# Nanobody mutations against a DUF3617 family protein

The site on this DUF3617 family protein from Hyphomicrobiales posed a problem of mixed chemistry. Its strands and loops presented long, charged arginine and glutamate side chains beside a run of glycines and only a few hydrophobic residues, so a binder had to bury surface while accommodating charge.

Target sequence: MLYRLALATLLIATVPALAQPRAAERRSTDFAGQWASQPGGRAGVEIRVSGHQIEAREVFTTRTASSCGTRGGGQVNGLTANIRFQGICADGRTTSDTRCTVTLETRDRIKTSCRNGHTAVLHRVGR

Starting nanobody: EVQLVESGGGLVKPGGSLRLSCAASGFISRFILMAWFRQAPGKEREFVSAIFGFGETAYADSVKGRFTISRDNAKNSLYLQMNSLRAEDTAVYYCAAVRFDSGLKLKHYWGQGTLVTVSS

A model of the two together, with the target as the first chain:
């Protein structure tokens, strides 16, 4: 779905506040929350931040003792995080592995770029 | 480096309860997984229970409904509440944890173990 934002553009002289919309102020804790592949969609990823540590998980409905789930862990520095995603089982086995750079573009938008070539934009859908 | 130290093991009668603790020397909020394993004499080490960083829990079928795993980030500790104990629960119980280091490499940590004996 394509949303068209209508921006009122004025001549830029001595009124810089009218040059363009200002981005909302962001901080590393704004990574936290629930995120979806579409605006207003169902959450597919949950993120938590504690100090410089960041943790992510894919949102799943059911788990068992032998279950594996995708987990991400890493470090946040400003508005960028380096996260390694792995399938991790309750017994400690790992099943998949990828490393991603994650950028907080706005308070409600994340861009992901992974070493395996995967890219994605995620939209906040919950806190 | 992270150290894990278990405590709370001992001798208990069948049907009794015991609470195991695992103290960590590093912040447990940095662990993506903490778990309990056990090893009975003459047997391979087996999974008992796990808790993930987001609080999700998993249990071996043999302990479901009797054991409860929990963690306390402020006390930097992992717990296992064991109720309705049976002779087959007799084992050395090990605390385990997994986290990413600064180089994004998975590091695994194990405790020394604490003995639980269930006997009449």
């Amino acid at each position: 779905m394509l949303y068209r934002l209508a921006l009122a553009t004025l001549l830029i002289a001595t009124v810089p506040a009218l040059a363009q919309p200002r981005a909302a102020e962001r901080r590393s804790t704004d990574f936290a929350g629930q995120w979806a592949s579409q605006p207003g969609g169902r959450a597919g990823v949950e993120i938590r931040v504690s100090g410089h540590q960041i943790e992510a998980r894919e949102v799943f409905t059911t788990r068992t003792a032998s279950s594996c789930g995708t987990r991400g862990g890493g470090q946040v520095n400003g508005l960028t995080a380096n996260i390694r995603f792995q399938g991790i089982c309750a017994d400690g086995r790992t099943t998949s592995d990828t490393r991603c750079t994650v950028t907080l573009e706005t308070r409600d938008r994340i861009k992901t770029s992974c070493r395996n070539g995967h890219t994605a934009v995620l939209h906040r859908v919950g806190r | 480096e992270v150290q894990l130290v278990e405590s709370g093991g001992g001798l208990v009668k069948p049907g009794g309860s015991l609470r195991l603790s695992c103290a960590a020397s590093g912040f447990i909020s940095r662990f993506i997984l903490m778990a309990w394993f056990r090893q009975a004499p003459g047997k391979e080490r087996e999974f008992v229970s796990a808790i993930f960083g987001f609080g999700e829990t998993a249990y071996a079928d043999s302990v479901k409904g009797r054991f409860t795993i929990s963690r306390d980030n402020a006390k930097n500790s992992l717990y296992l509440q064991m109720n309705s104990l049976r002779a087959e629960d007799t084992a050395v119980y090990y605390c385990a944890a997994v986290r990413f280091d600064s180089g994004l490499k998975l590091k695994h940590y194990w405790g020394q173990g604490t003995l639980v004996t269930v006997s009449s």

All structures and binding outcomes here were computed, not measured. Each candidate was made from, and compared with, the incumbent, meaning the best design up to that point. Numbering is sequential along each chain and follows no antibody scheme.

## R30Q/F54W/Y59L

R30Q/F54W/Y59L ranked lower than the starting design, which remained the incumbent. In CDR1, Arg30 had rested against target Gln53. In CDR2, Phe54 had lain across target Glu46, Arg48, Glu55, Ala56 and Arg57, while Tyr59 grazed target Ala65. The candidate could not be placed reliably, and the loss could not be assigned to one mutation.

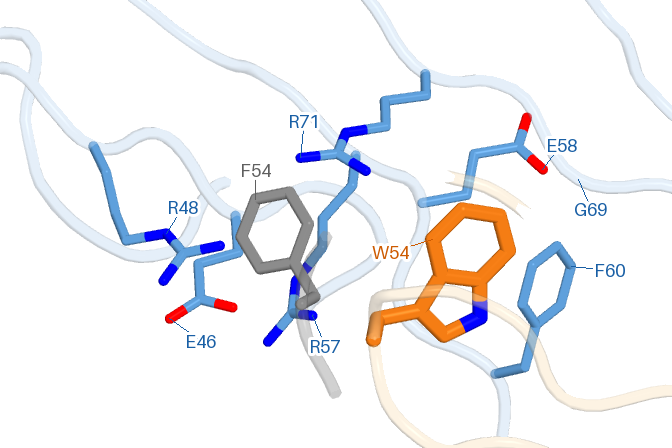
F54W near target Glu46, Arg48 and Arg57, with the old side chain gray, the new one orange and target residues blue. In every panel, a dashed line is a polar contact in that particular model; the description keeps to bonds found in a majority of the models.

## L106V

L106V, in CDR3, was predicted to bind far worse. Leu106 had leaned on target Gln86. The shorter valine may have fallen short of that surface, though no dependable model of the complex emerged to show it.

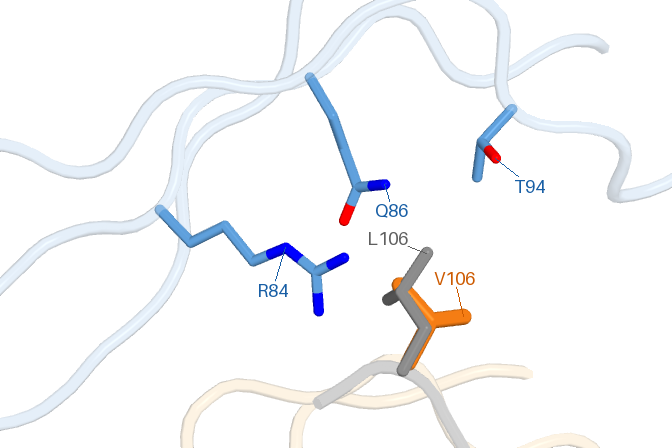
L106V beside target Arg84, Gln86 and Thr94.

## A58S

The CDR2 mutation A58S was expected to reduce affinity sharply. Ala58 had only brushed target Thr64, Ala65 and Ala90, and the candidate's placement was uncertain. These contacts did not explain such a cost for one added hydroxyl.

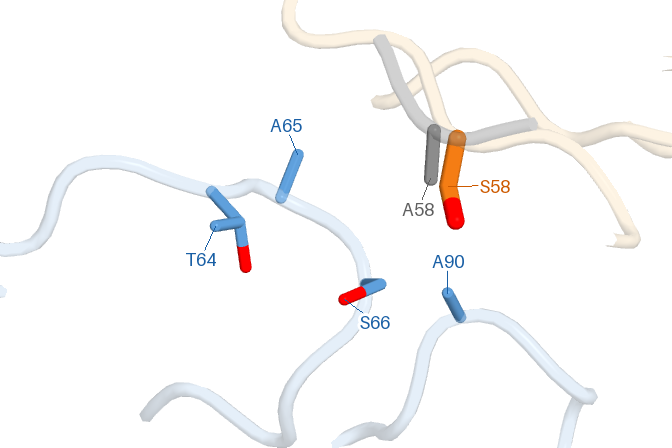
A58S near target Thr64, Ala65 and Ala90.

## F54Y/F100Q/L104V

F54Y/F100Q/L104V ranked far lower. Besides adding a hydroxyl to binder Phe54, it altered two CDR3 residues: Phe100 had covered target Gly73 and Arg84, and Leu104 had met target Asn82 and Arg84, with a backbone hydrogen bond to the latter. Reduced nonpolar cover around that arginine was one possible cause, but no reliable pose was obtained.

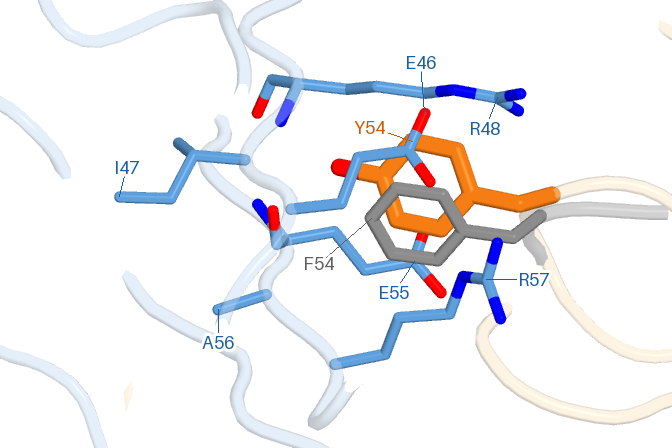
F54Y overlaid on the incumbent's pose, among target Glu46, Arg48, Glu55 and Arg57.

## F54V/F100E/G103W

A much weaker binder was expected from F54V/F100E/G103W. It removed two aromatic rings from the interface and put a bulky one at CDR3 Gly103, which had skimmed target Arg99. Lost packing or crowding could have contributed; the binding geometry was unresolved.

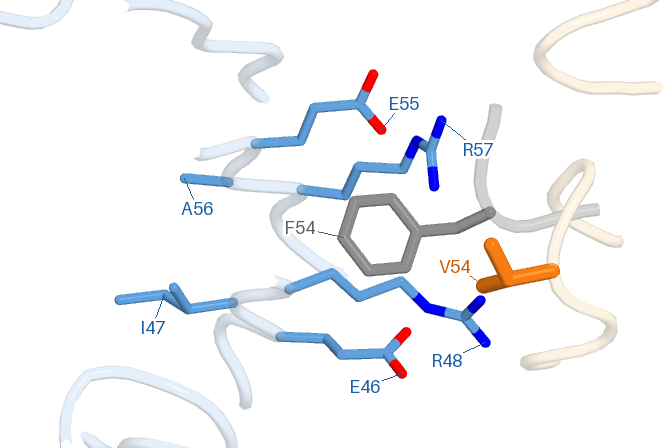
F54V among target Glu46, Arg48, Glu55 and Arg57.

## S29Y/I32R/G53N

S29Y/I32R/G53N was predicted to bind much worse and could not be positioned with confidence. In CDR1, Ile32 had sat against target Ile88, and Ser29 had grazed target Ser50. CDR2 Gly53 had lightly met target Arg48 and Glu55. Trading a hydrophobic contact for positive charge on an arginine-rich surface was a plausible liability, but was not tested alone.

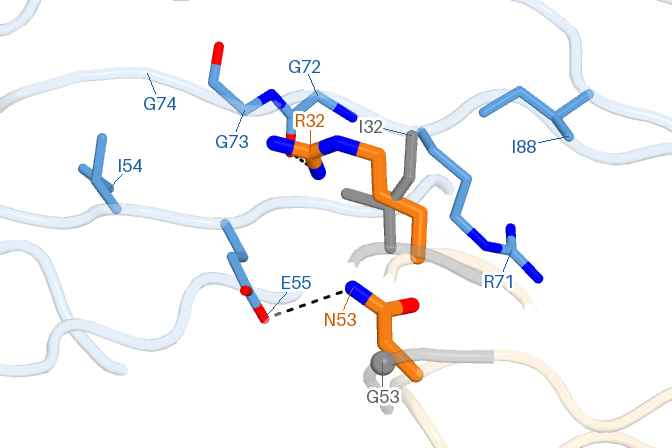
I32R and G53N with target Glu55, Arg71 and Ile88.

## F100E

On its own, F100E was expected to hurt greatly. Glutamate might seem a good partner for target Arg84, but the model found no convincing complex. The flat phenyl ring probably suited the exposed backbone of target Gly73 and the arginine's side chain better than a carboxylate, which is costly to desolvate.

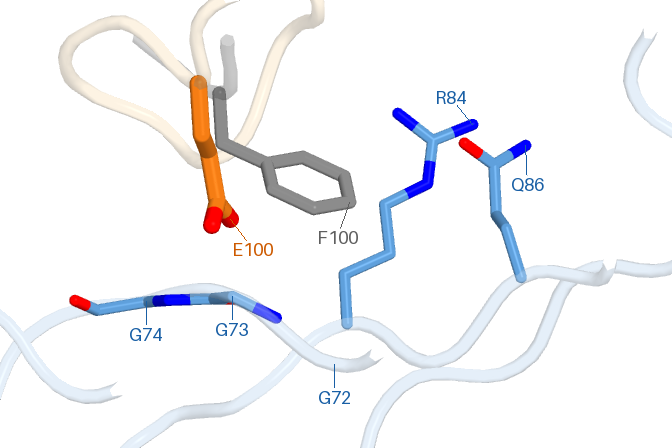
F100E overlaid on the incumbent's pose, near target Gly73, Arg84 and Gln86.

## F54W

F54W alone ranked far lower, with no trustworthy pose. The larger indole may have fitted poorly between target Glu46, Arg48, Glu55 and Arg57. The penalty had been smaller alongside R30Q/Y59L, a difference the contacts did not explain.

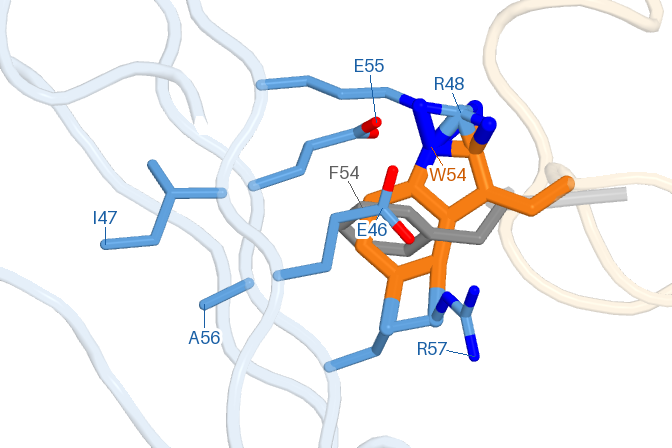
F54W among target Glu46, Arg48, Glu55 and Arg57.

## E56G

E56G was expected to reduce affinity severely. CDR2 Glu56 had lain against target Arg57 and formed salt bridges with both it and target Arg71. Glycine could supply neither charge nor packing and may have loosened the loop, although the resulting arrangement was uncertain.

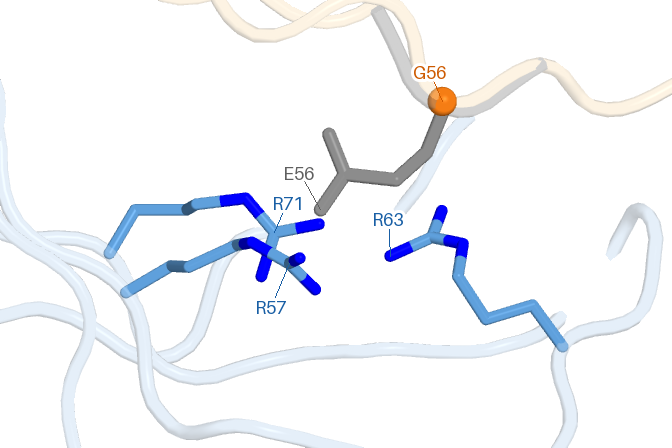
E56G overlaid on the incumbent's pose, with target Arg57, Arg63 and Arg71.

## F52L

With F52L, the nanobody was predicted to bind far worse. CDR2 Phe52 had contacted target Arg71 and Ala90. Leucine kept the hydrophobicity, suggesting that the ring's breadth or its attraction to arginine mattered, though no firm pose was available to confirm this.

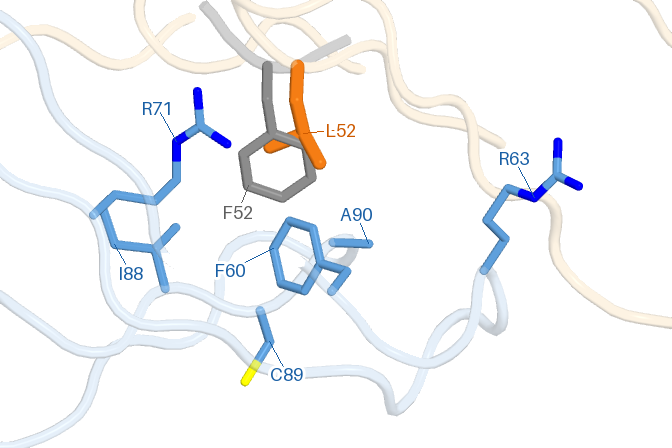
F52L near target Arg71, Ile88 and Ala90.

## R30I/F100L/L104Y

R30I/F100L/L104Y ranked far lower and gave no dependable complex. It replaced the binder arginine beside target Gln53 and reshaped both CDR3 side chains lying against target Arg84. Moving the ring from position 100 to 104 may have spoiled that fit, but the three effects were inseparable.

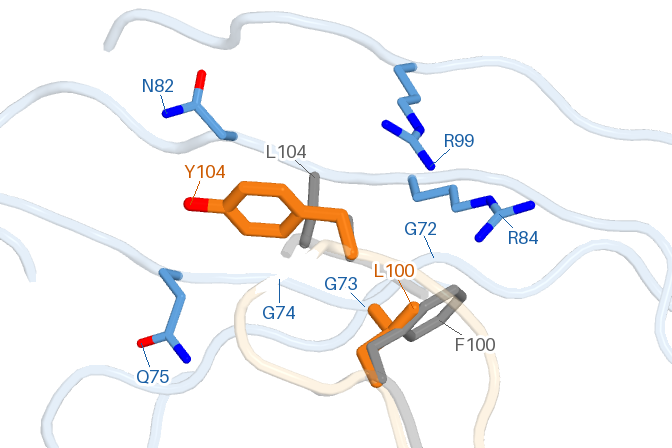
L104Y and F100L overlaid on the incumbent's pose, near target Gly73, Asn82 and Arg84.

## F54Y

Taken alone, F54Y was expected to give a much weaker binder, and its placement was unreliable. Although target Glu46, Arg48, Glu55 and Arg57 are charged, their aliphatic stems and target Ala56 may have formed a snug nonpolar seat. That would account for the poor showing of both tyrosine and tryptophan.

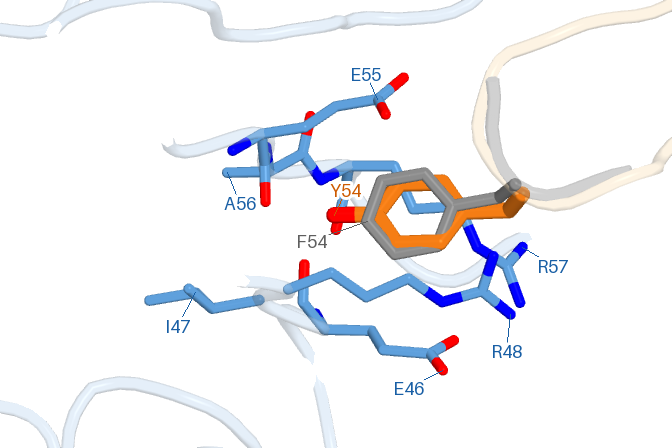
F54Y overlaid on the incumbent's pose, beside target Glu46, Arg48, Ala56 and Arg57.

## K105R

K105R ranked higher than the starting design and became the incumbent. Like the lysine, the new CDR3 arginine made only glancing contact with target Arg84, but neighboring binder Leu104 gained packing against target Arg99. The benefit may therefore have come indirectly, through the loop's conformation.

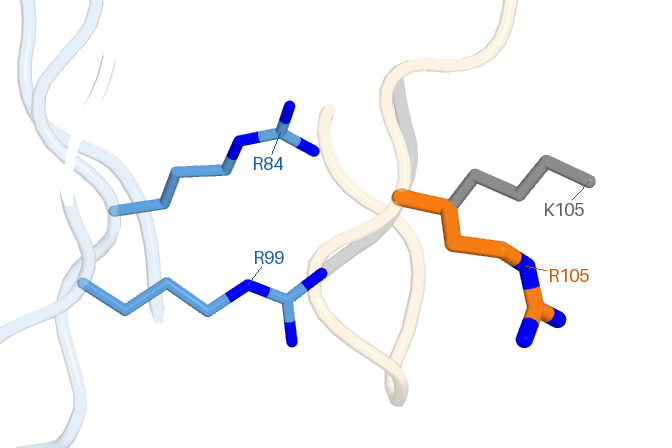
K105R with target Arg84 and Arg99.

## L104G

Added to K105R, L104G was expected to hurt badly and was dropped. The backbone hydrogen bond to target Arg84 survived, but packing against target Gly74, Asn82, Arg84 and Arg99 disappeared. The nanobody also shifted: its Phe47 gained contact with target Ala65, while its Arg30 lost packing and a salt bridge with target Glu55 and left the like-charged target Arg48. The leucine side chain thus appeared to anchor the pose.

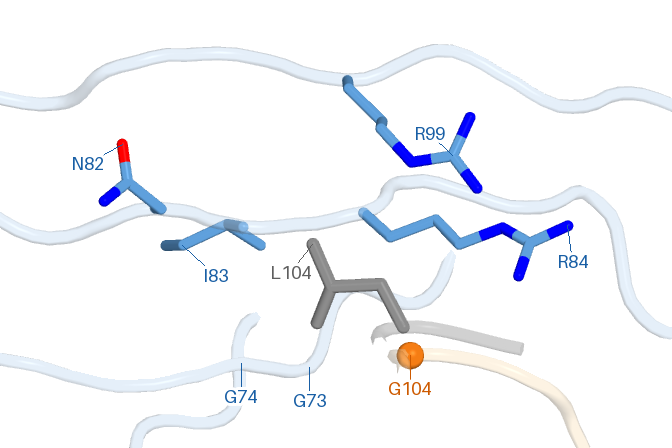
L104G near target Gly74, Asn82, Arg84 and Arg99.

## V98Y

V98Y was expected to enhance affinity and joined K105R in the incumbent. CDR3 Val98 had made no consistent contact, whereas the longer tyrosine reached target Gly92, probably covering exposed loop backbone. Binder Arg30 again lost its packing and salt bridge with target Glu55 and its proximity to target Arg48, suggesting that this bridge was dispensable.

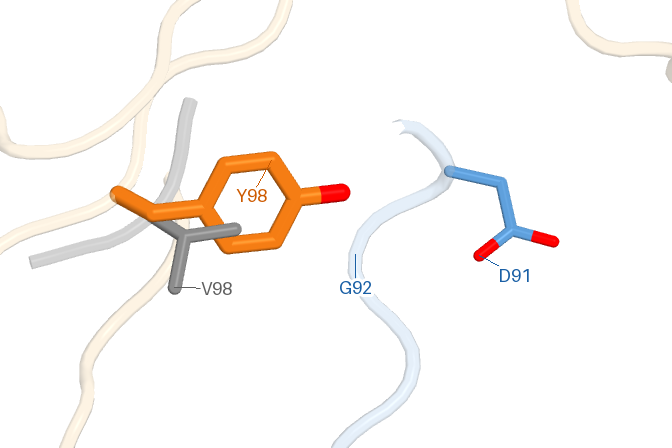
V98Y beside target Asp91 and Gly92.

## I32N/A50D/F54E

I32N/A50D/F54E was predicted to bind far worse than the K105R/V98Y incumbent. It made three nonpolar contacts polar or charged: binder Ile32 on target Ile88, CDR2 Ala50 on target Ala90, and binder Phe54 beside target Glu46 and Glu55. Lost packing and charge repulsion were plausible causes, though the complex could not be modelled confidently.

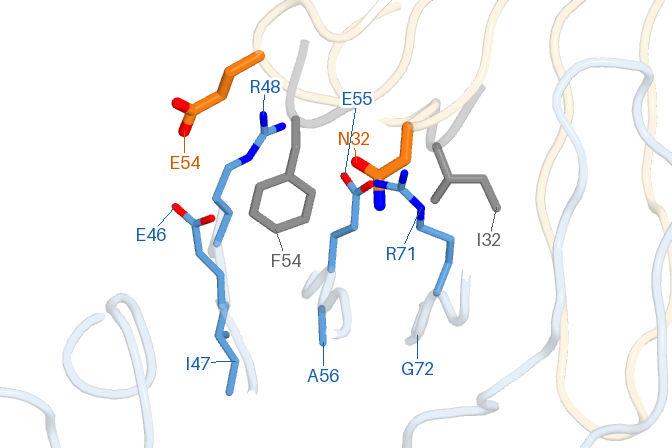
F54E and I32N overlaid on the incumbent's pose, with target Glu46, Glu55 and Arg71.

## L33V

L33V ranked far lower and was not kept. In the incumbent, CDR1 Leu33 pressed against target Ala90, whereas valine merely brushed target Ile88. The shorter, beta-branched side chain apparently could not fill the same space.

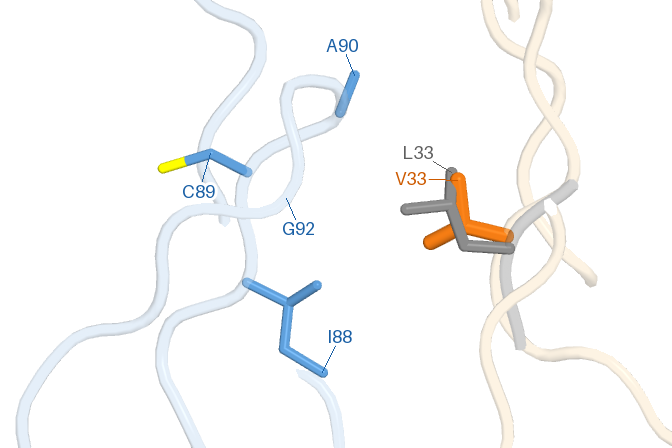
L33V near target Ile88, Cys89 and Ala90.

## I32V/G53S/S102T

I32V/G53S/S102T was predicted to bind better and was carried forward. Binder Val32 kept the contact with target Ile88 and added one with target Arg71. Binder Ser53 retained glycine's backbone hydrogen bond to target Arg48, and CDR3 Thr102, like serine, only grazed target Gln75. The added contact may have helped, but no mutation was isolated.

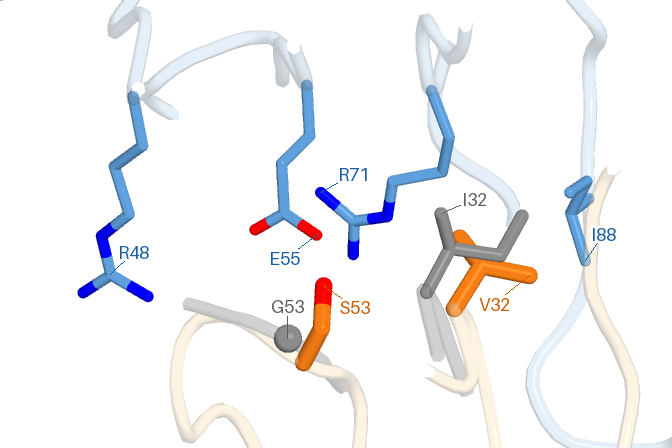
I32V and G53S with target Arg48, Glu55, Arg71 and Ile88.

## I32V/G53S/V98Y/S102T/K105R and what the target favored

The best design overall carried I32V/G53S/V98Y/S102T/K105R. It ranked far higher than the start, and its interface was predicted with confidence.

Final nanobody: EVQLVESGGGLVKPGGSLRLSCAASGFISRFVLMAWFRQAPGKEREFVSAIFSFGETAYADSVKGRFTISRDNAKNSLYLQMNSLRAEDTAVYYCAAYRFDTGLRLKHYWGQGTLVTVSS

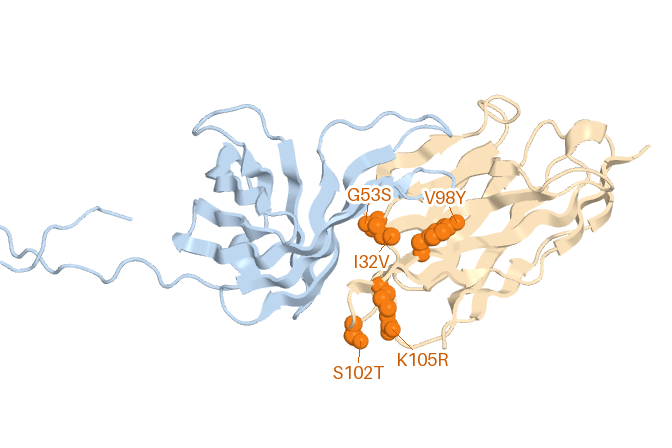
The whole final complex, with the target pale blue, the binder pale orange and side chains that differ from the start as orange spheres.

The predictions favored closely fitted nonpolar side chains on this charged surface. In CDR2, that meant Phe52 against target Arg71 and Ala90, and Phe54 across the strands bearing target Arg48 and Glu55, with acidic binder Glu56 pairing with target Arg57 and Arg71. In CDR3, they favored Phe100 and Leu104 around target Arg84, Tyr98 reaching target Gly92, arginine at 105, and Leu106, which ended up against target Ile88. Binder Val32, Leu33 and Ala50, with framework Phe37 and Phe47, covered the target stretch from Ile88 to Asp91. Backbone hydrogen bonds linked binder positions 53, 103 and 104 to target Arg48, Arg99 and Arg84, respectively.

The predictions disfavored shortening the binder's leucines at 33, 104 and 106, removing the acid at 56, and placing leucine at 52, serine at 58 or glutamate at 100. At 54, even tyrosine and tryptophan were expected to hurt greatly, so aromatic character alone was not enough.